User: The target is the L-rhamnose operon regulatory protein RhaS from Bacillota.

Target sequence: MQFGKGILPAKEYLSNGLFSIQNCYSEAESSFNQQLHFHDFYELSLIYEGSSRFLINGSSFVAAAGSLQLIRPSDYHRQMTDTGEYIRYYNLIFRQEVLSNVLLDALEEAVEPFCFQMQEKEMQKMTQLLLELKREQEEKEAFWEKMSADLIEKICILILRKSPKKRQAKEEEIPEAVRRSLVFVRQHYREKIRLSDAAQKAGLSESYFSSVFHACMGVTFSEYMLNYRLSLAKRMLEEGNISSKEVCAACGFFSYSYFLTAFRQKYDISPGTLARSCQSPIKKTYK

Starting minibinder sequence: DKVYLFMDYFYQSMDDEEAVQKALDVAKKLDKEEVEEVKKKVYDFYHGDFEDPNVKEIVDYLESR

Predicted complex (target, then binder):
């Protein structure tokens, strides 16, 4: 099985938005059927028609009416729809910034993939929440972004209350090793992380880990970690009321001069300038 | 691939002095074409302006090659 190069970036699917929900159709000719991949956003699928299968972290799961999957950025996956099969589903994608740290930690601590067959009442409740979220996306009434975040968190809480199905896995060694390193970064990015620490977590030598990580992700591990930290730093600066020095420390940078250089290189603006441009903006009021 | 291992340690050395020697150790094993490749990647990131002593030490070695 061929593994696709690089992580699928949230920017390509969301641009600058935090989430998107769509009513989707998929069949055997869909491009995702051919390659295992990661993406740097959360993806929830609630299937309401048809039949397919998903491969998630080496386990195969049936996707039919009432099936729900939540795919994390640390999960490698692909859709396996046979010729003549199709599914119709609601597809919600969202950036991690939508969730509180408590929920993010809980989602990333789970060992098993979030794959469920919903009972009828559960399916009705989940469908109602997704349709409400879809209305918020379409109508954009006052506080729609806050309401949407609350709806997504509510959905994640309901998912966390369920026990995932125990999987029967035929794990592929390389995607699994990379997956472990991605989980390790998410859990420990505030701390000093060396290539040796990540390689140990992956169960590989440093040299081999560096090679397979780049082959799988399209960037080096150290570059991935830098970009991960800079992304969080940018979001914290855009939220306002936090100095660039505080953001630097919160995101796990040990050198402020390095933080300034790397941030400017990636975003073409200094952290201080970005913070000032976002400070005390008068948000549009509901009038 | 030695190029990507070097780049891993190089990125680390910007925030972790202990990675400087590891980057230099890999750089000593690079052939002439690999050295030119990493020089390009390093200069593309910094645009030729290196103030950090750790980064300067690595760049000075690459330039000597």
């Amino acid at each position: 099985m061929q593994f696709g190069k690089g992580i699928l970036p949230a920017k390509e699917y969301l641009s600058n938005g935090l989430f998107s929900i769509q009513n989707c159709y998929s069949e055997a000719e869909s491009s995702f059927n051919q390659q295992l991949h990661f993406h740097d956003f959360y993806e929830l699928s609630l299937i309401y028609e048809g039949s397919s299968r998903f491969l998630i972290n080496g386990s195969s799961f049936v996707a039919a009416a009432g099936s729900l999957q939540l795919i994390r950025p640390s999960d490698y996956h692909r859709q396996m729809t046979d010729t003549g099969e199709y599914i119709r589903y609601y597809n919600l994608i969202f950036r991690q910034e939508v969730l509180s740290n408590v929920l993010l930690d809980a989602l990333e601590e789970a060992v098993e993939p979030f794959c469920f067959q919903m009972q009828e009442k559960e399916m009705q409740k989940m469908t109602q929440l997704l349709l409400e979220l879809k209305r918020e996306q379409e109508e954009k009434e006052a506080f729609w972004e806050k309401m949407s975040a609350d709806l997504i968190e509510k959905i994640c809480i309901l998912i966390l209350r369920k026990s995932p199905k125990k999987r029967q896995a035929k794990e592929e060694e390389i995607p699994e090793a990379v997956r472990r390193s991605l989980v390790f970064v998410r859990q420990h990015y505030r701390e000093k992380i060396r290539l040796s620490d990540a390689a140990q977590k992956a169960g590989l030598s440093e040299s081999y880990f560096s090679s397979v990580f780049h082959a799988c992700m399209g960037v080096t591990f150290s570059e991935y970690m830098l970009n991960y930290r800079l992304s969080l730093a940018k979001r914290m600066l855009e939220e306002g009321n936090i100095s660039s020095k505080e953001v630097c420390a919160a995101c796990g940078f040990f050198s402020y001069s390095y933080f300034l250089t790397a941030f400017r290189q990636k975003y073409d603006i200094s952290p201080g300038t970005l913070a000032r441009s976002c400070q005390s903006p008068i948000k549009k009021t509901y009038k | 691939d030695k190029v990507y291992l070097f780049m891993d340690y190089f990125y680390q050395s910007m925030d972790d002095e202990e990675a400087v020697q590891k980057a230099l150790d890999v750089a000593k094993k690079l052939d002439k074409e690999e050295v030119e490749e990493v020089k390009k990647k390093v200069y593309d990131f910094y645009h030729g302006d290196f103030e950090d002593p750790n980064v300067k030490e690595i760049v000075d070695y690459l330039e000597s090659r």

Model: All structures and outcomes here are computed predictions, untested by experiment.

User: Is the Y4D candidate predicted to be the better binder?

Model: No, it is predicted to be worse, so the starting design remains the parent. Tyr4, in the binder's first helix, rests against target His214 and Thr220. Asp4 loses Thr220 but hydrogen-bonds to His214 and, through its backbone, to target Ser210. The new bonds may not repay the cost of partly burying a charge.

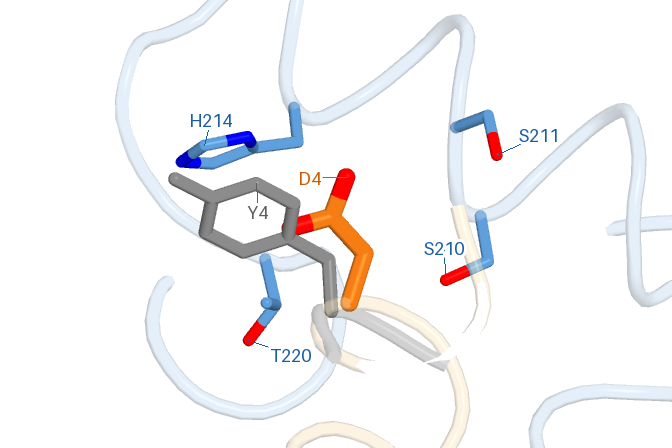
Y4D, with the old side chain gray, the new one orange, and target Ser210, Ser211, His214 and Thr220 blue. Each close-up shows one of several predicted models, with close polar atoms joined by dashes; the text counts only contacts that most of the models share.

User: I only have budget for mutations that improve binding. Does Y4H qualify?

Model: It doesn't; predicted binding is flat, and the parent stays. Binder His4 still lies against target His214 but no longer reaches Thr220, which suggests that the Thr220 contact is dispensable here.

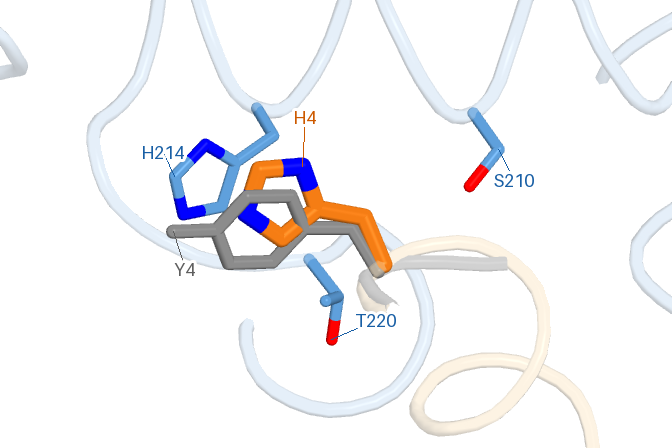
Y4H beside target Ser210, His214 and Thr220.

User: Choose one label for Q12G with F45Y: beneficial, detrimental, or neutral.

Model: Detrimental, by prediction. In the binder's first helix, Gln12 leans on target Arg194 and hydrogen-bonds to the backbone of Leu195; glycine does neither. In its third helix, Phe45 meets target Leu226, Ala262 and Gln265, while Tyr45 keeps only Gln265. Glycine may loosen the helix, and a hydroxyl may suit that largely nonpolar patch poorly, but the effects cannot be separated.

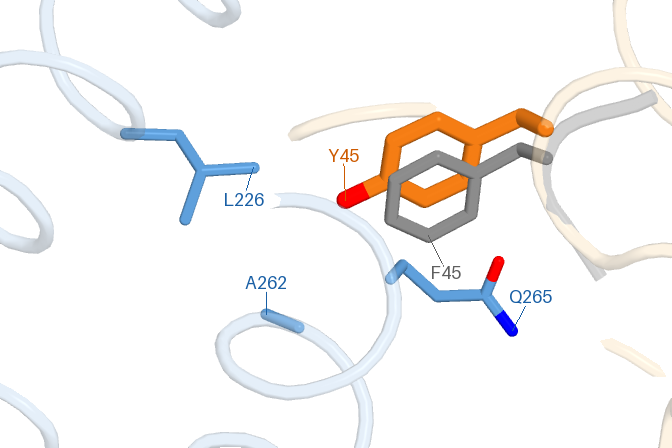
F45Y beside target Leu226, Ala262 and Gln265.

User: Is D15L expected to bind better than the parent?

Model: No, it is expected to bind worse. Asp15, in the loop after the binder's first helix, hydrogen-bonds to the backbone of target Phe254 and Ser255 and touches Phe254 and Tyr258. Leucine retains only the Tyr258 contact. Despite the nearby aromatic rings, this site seems to want a hydrogen-bond acceptor.

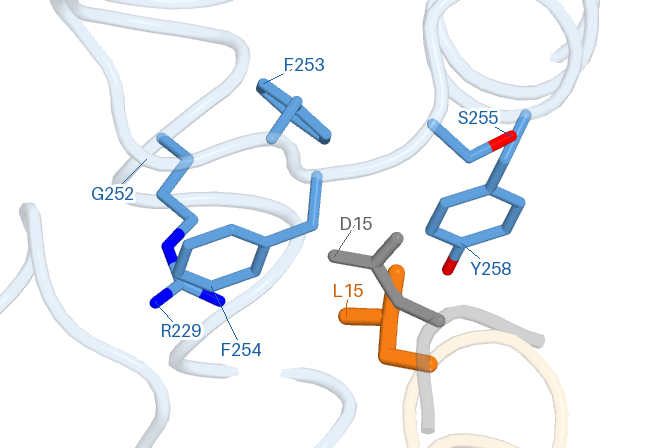
D15L with target Phe253, Phe254, Ser255 and Tyr258.

User: Does D15E earn a place in my budget?

Model: It does; predicted binding goes up, and this candidate becomes the parent. Binder Glu15 keeps the hydrogen bonds to the target backbone at Phe254 and Ser255, and now fits against Phe253 and Ser255 as well as Phe254 and Tyr258. The extra methylene probably allows a snugger fit while preserving the carboxylate. Binder Gln12 also gains a hydrogen bond to target Ser222.

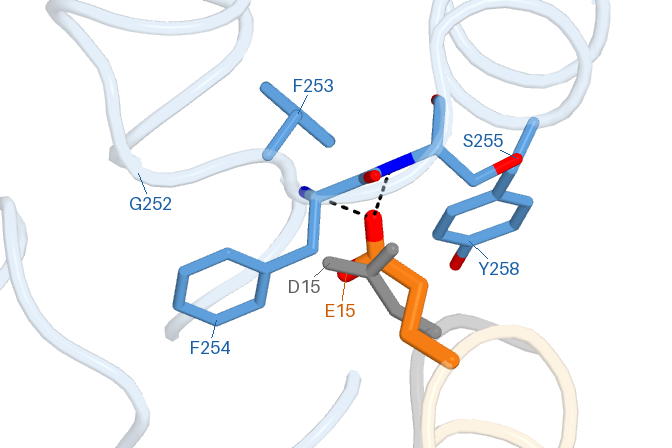
D15E with target Phe253, Phe254, Ser255 and Tyr258.

User: Is D8Q with D16E beneficial, detrimental, or neutral?

Model: Strongly detrimental in the prediction. In the parent's first helix, Asp8 sits against target Leu195 and Thr220 and hydrogen-bonds to Ser210, Ser222 and the backbone of Phe221 and Ser222. Binder loop residue Asp16 forms salt bridges with target Lys192 and Arg194. The candidate cannot be placed reliably on the target, so its contacts are unknown. Disrupting the Asp8 network is a plausible cause, though neither mutation is isolated.

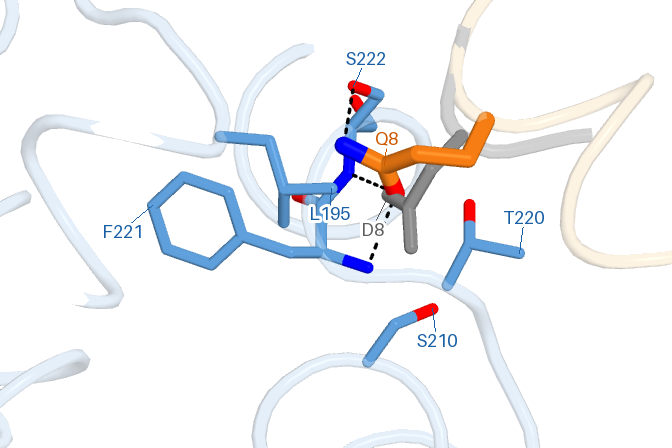
D8Q among target Leu195, Ser210, Thr220, Phe221 and Ser222.

User: Is Y4P predicted to make a better binder?

Model: No, it is predicted to be comparable, and the parent is unchanged. Binder Pro4 touches target His214 as tyrosine does, and adds a backbone hydrogen bond to Ser210. Binder Leu5 gains contact with Ser210 too, while binder Lys22 loses its salt bridge to target Glu206. Proline is often tolerated near the start of a helix, which may apply here.

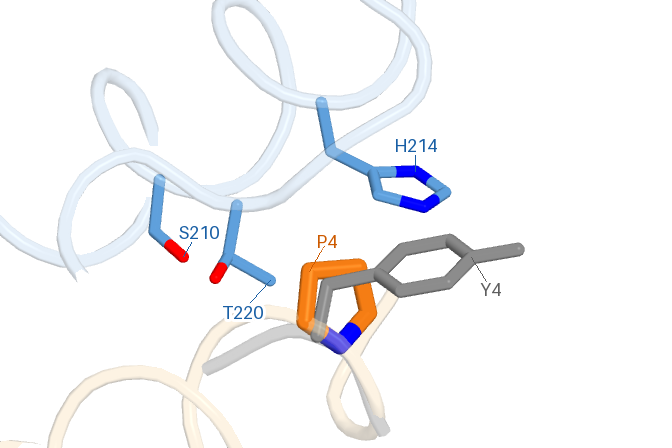
Y4P beside target Ser210, His214 and Thr220.

User: If I pay only for improved binding, does D8Y qualify?

Model: It doesn't; predicted binding drops sharply, and no trustworthy bound arrangement emerges. This time the mutation at binder position 8 stands alone. A bulky ring probably cannot fit where the small carboxylate bonds to target Ser210, Ser222 and the adjacent backbone.

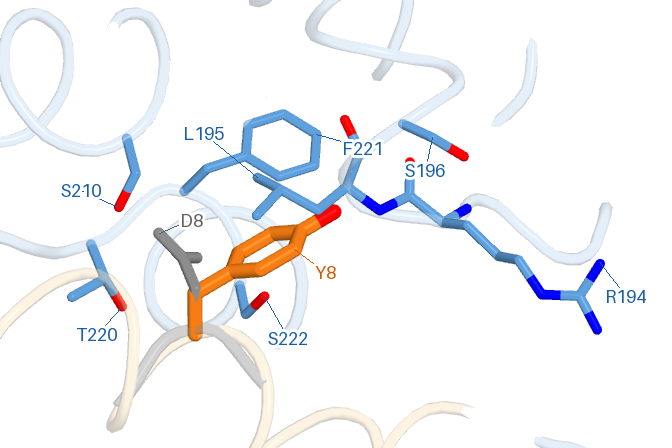
D8Y laid onto the parent's pose, with target Leu195, Ser210, Thr220, Phe221 and Ser222.

User: Which label fits D1I with H47S: beneficial, detrimental, or neutral?

Model: Neutral, as modelled, so neither is kept. At the binder's N-terminus, Asp1 and Ile1 alike only graze target Ser211. Binder loop residue 47 just brushes target Gln265, whether histidine or serine. Both positions seem too peripheral to matter much.

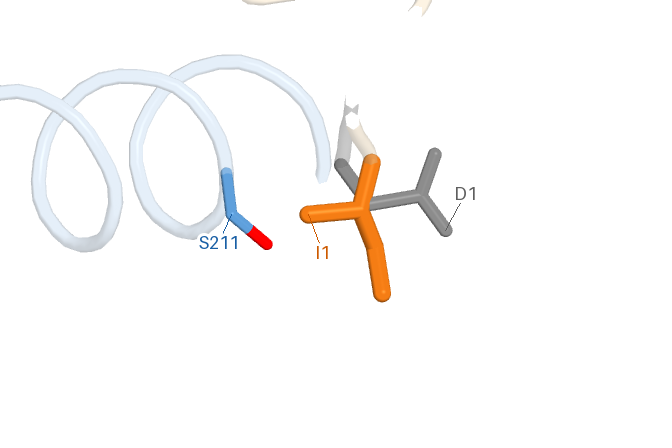
D1I near target Ser211.

User: Is the V20A candidate predicted to bind better?

Model: Yes, it is predicted to be better, and it becomes the parent, carrying D15E along. Neither Val20 nor Ala20, in the binder's second helix, has a lasting contact with the target. Elsewhere, binder Gln12 moves its hydrogen bond from the backbone of target Leu195 to that of Ile193 and leaves Arg194, while binder Tyr11 leaves target Leu226. The smaller side chain may let the helices settle differently, but the contacts don't clearly explain the gain.

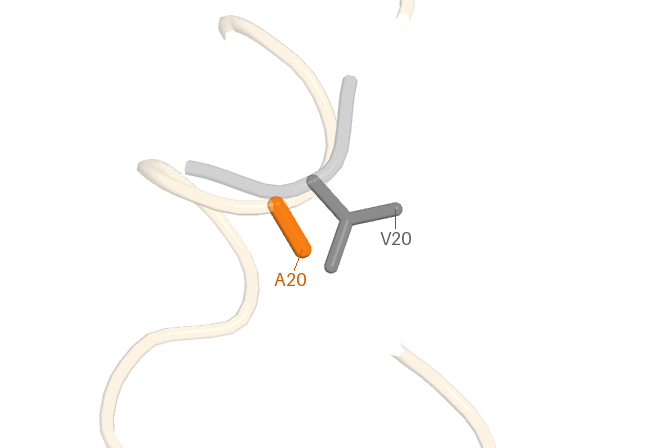
V20A, with no target residue close enough to draw.

User: Is D16E with E18K worth my budget?

Model: It isn't; computed binding goes down. Binder Glu16 keeps the salt bridge to target Arg194 but lies against that residue instead of Lys192. In the binder's second helix, Glu18 also pairs with Arg194, whereas Lys18 makes no stable contact. Reversing a charge beside this basic patch is a likely cause, although D16E may contribute.

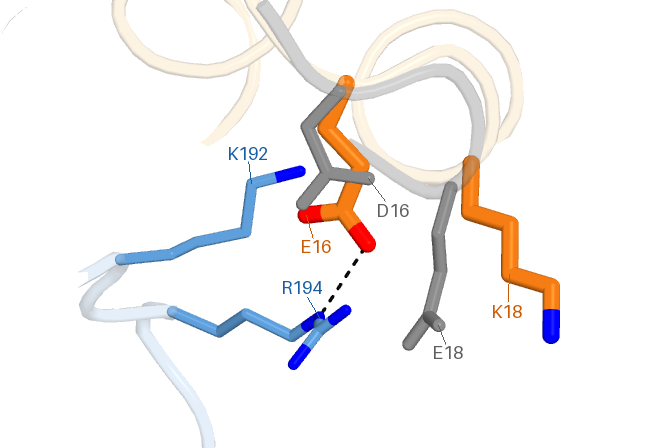
D16E and E18K with target Lys192 and Arg194.

User: How would you label Y4D with F45N: beneficial, detrimental, or neutral?

Model: Detrimental, by a large predicted margin. Binder Asp4 again trades target Thr220 for hydrogen bonds to Ser210 and His214. Binder Asn45 gives up the phenylalanine's contacts with target Leu226, Tyr258, Ala262 and Gln265, and binder Tyr46 comes off target Thr261. Y4D alone costs less in an earlier parent, so losing the nonpolar ring probably adds to the damage.

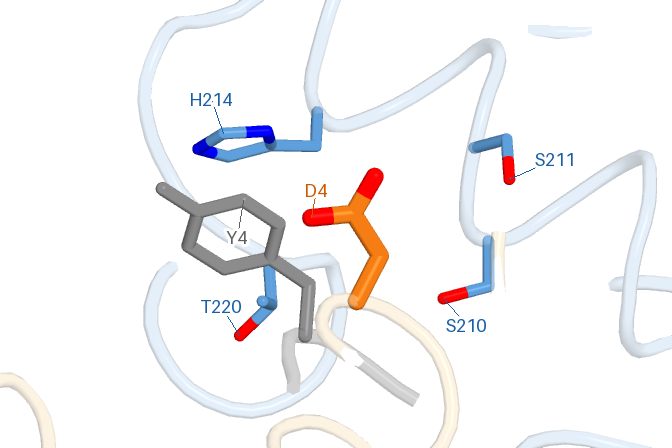
Y4D beside target Ser210, Ser211, His214 and Thr220.

User: Is Y4P with M14A predicted to beat the parent?

Model: Yes, predicted binding is better, and both mutations join D15E and V20A in the new parent. Binder Pro4 keeps target His214 and lets go of Thr220. In the binder's loop, Ala14 touches target Tyr258 as Met14 does, and nearby binder Glu18 now also rests against target Arg194. Y4P alone is neutral in an earlier parent, so M14A or the combination may be responsible; these small contact changes don't settle it.

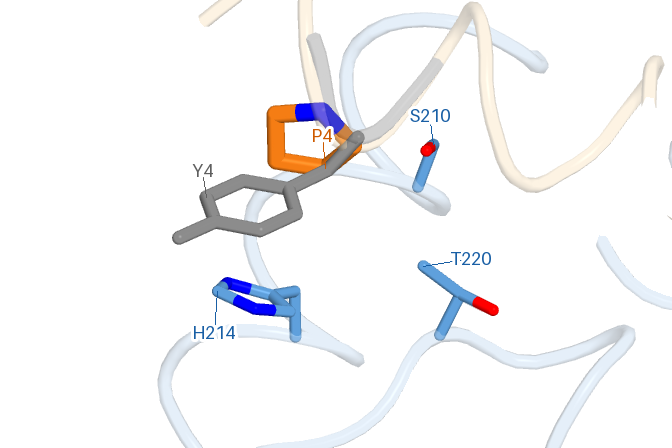
Y4P with target Ser210, His214 and Thr220.

User: Does Y9M with D16T qualify for the budget?

Model: It doesn't; modelled binding falls steeply. Tyr9, in the binder's first helix, touches target Leu195 and hydrogen-bonds to Glu206. Methionine reaches both but has no hydroxyl to donate that bond. Binder Thr16 stays against target Lys192 but loses the aspartate's salt bridges to Lys192 and Arg194. Either polar loss, or both, could account for the drop.

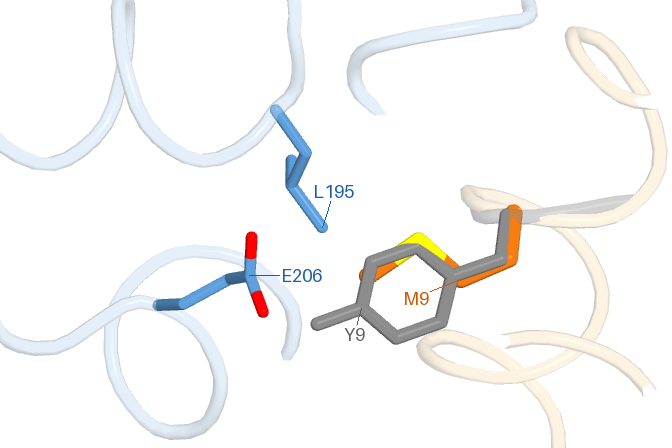
Y9M beside target Leu195 and Glu206.

User: Choose a label for E15D: beneficial, detrimental, or neutral.

Model: Detrimental, according to the prediction, so Glu15 stays. Binder Asp15 still bonds to the backbone of target Phe254 and Ser255, but loses the close fit against Phe253, Ser255 and Tyr258. This reversal supports the idea that glutamate's reach matters.

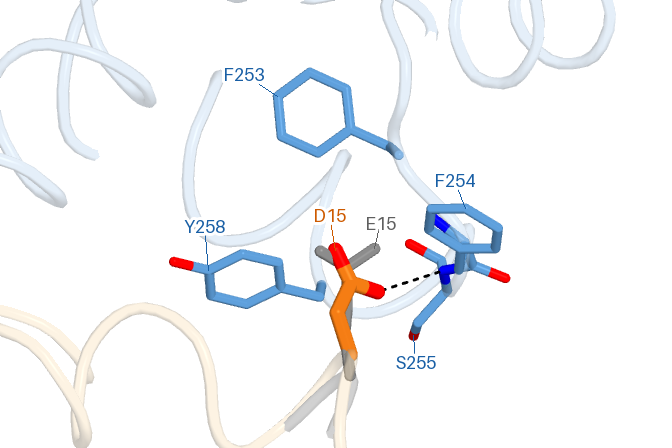
E15D with target Phe253, Phe254, Ser255 and Tyr258.

User: Is H47Q predicted to be the better binder?

Model: No, it is predicted to be about the same, and the parent stands. Binder His47 only skims target Gln265, and Gln47 has no persistent contact, so there seems little to lose.

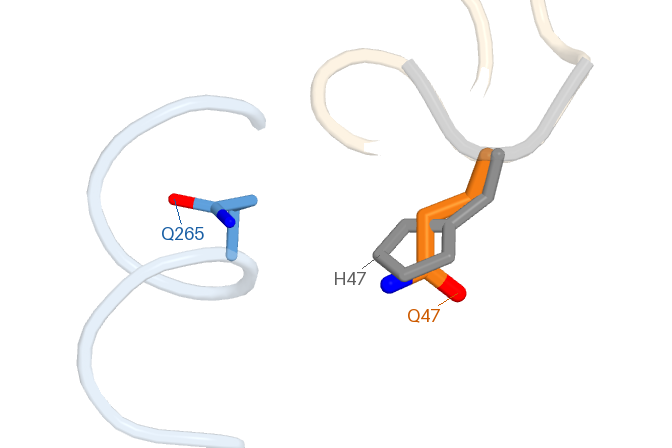
H47Q near target Gln265.

User: Which design is best overall, and what does this target want from a binder?

Model: The best carries Y4P, M14A, D15E and V20A. It is predicted to bind far better than the starting design, with a confidently modelled interface.

Its sequence: DKVPLFMDYFYQSAEDEEAAQKALDVAKKLDKEEVEEVKKKVYDFYHGDFEDPNVKEIVDYLESR

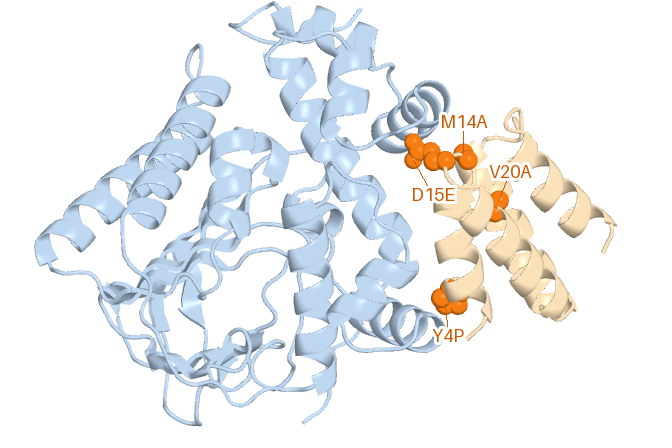
The whole final complex, with the target pale blue, the binder pale orange, and the side chains changed by Y4P, M14A, D15E and V20A as orange spheres.

The predictions favor binder carboxylates that meet the target's backbone: Asp8 at target Phe221 and Ser222, and the longer Glu15 at target Phe254 and Ser255. Single mutations support both choices.

Paired mutations give less direct support for the rest. They favor acidic binder residues Asp16 and Glu18 facing the target's Lys192 and Arg194 patch, binder Tyr9 bonding to target Glu206, and binder Gln12 reaching the target backbone near Ile193. They also favor the nonpolar ring of binder Phe45 against target Leu226, Tyr258 and Ala262. Within the binder, alanine suits position 20, Pro4 and Ala14 do well together, and positions 1 and 47 appear tolerant.

The predictions argue against tyrosine at binder position 8, leucine or the shorter aspartate at 15, and aspartate at 4. With less certainty, they disfavor glutamine at 8, methionine at 9, glycine at 12, losing the negative charge at 16 or 18, and more polar side chains at 45.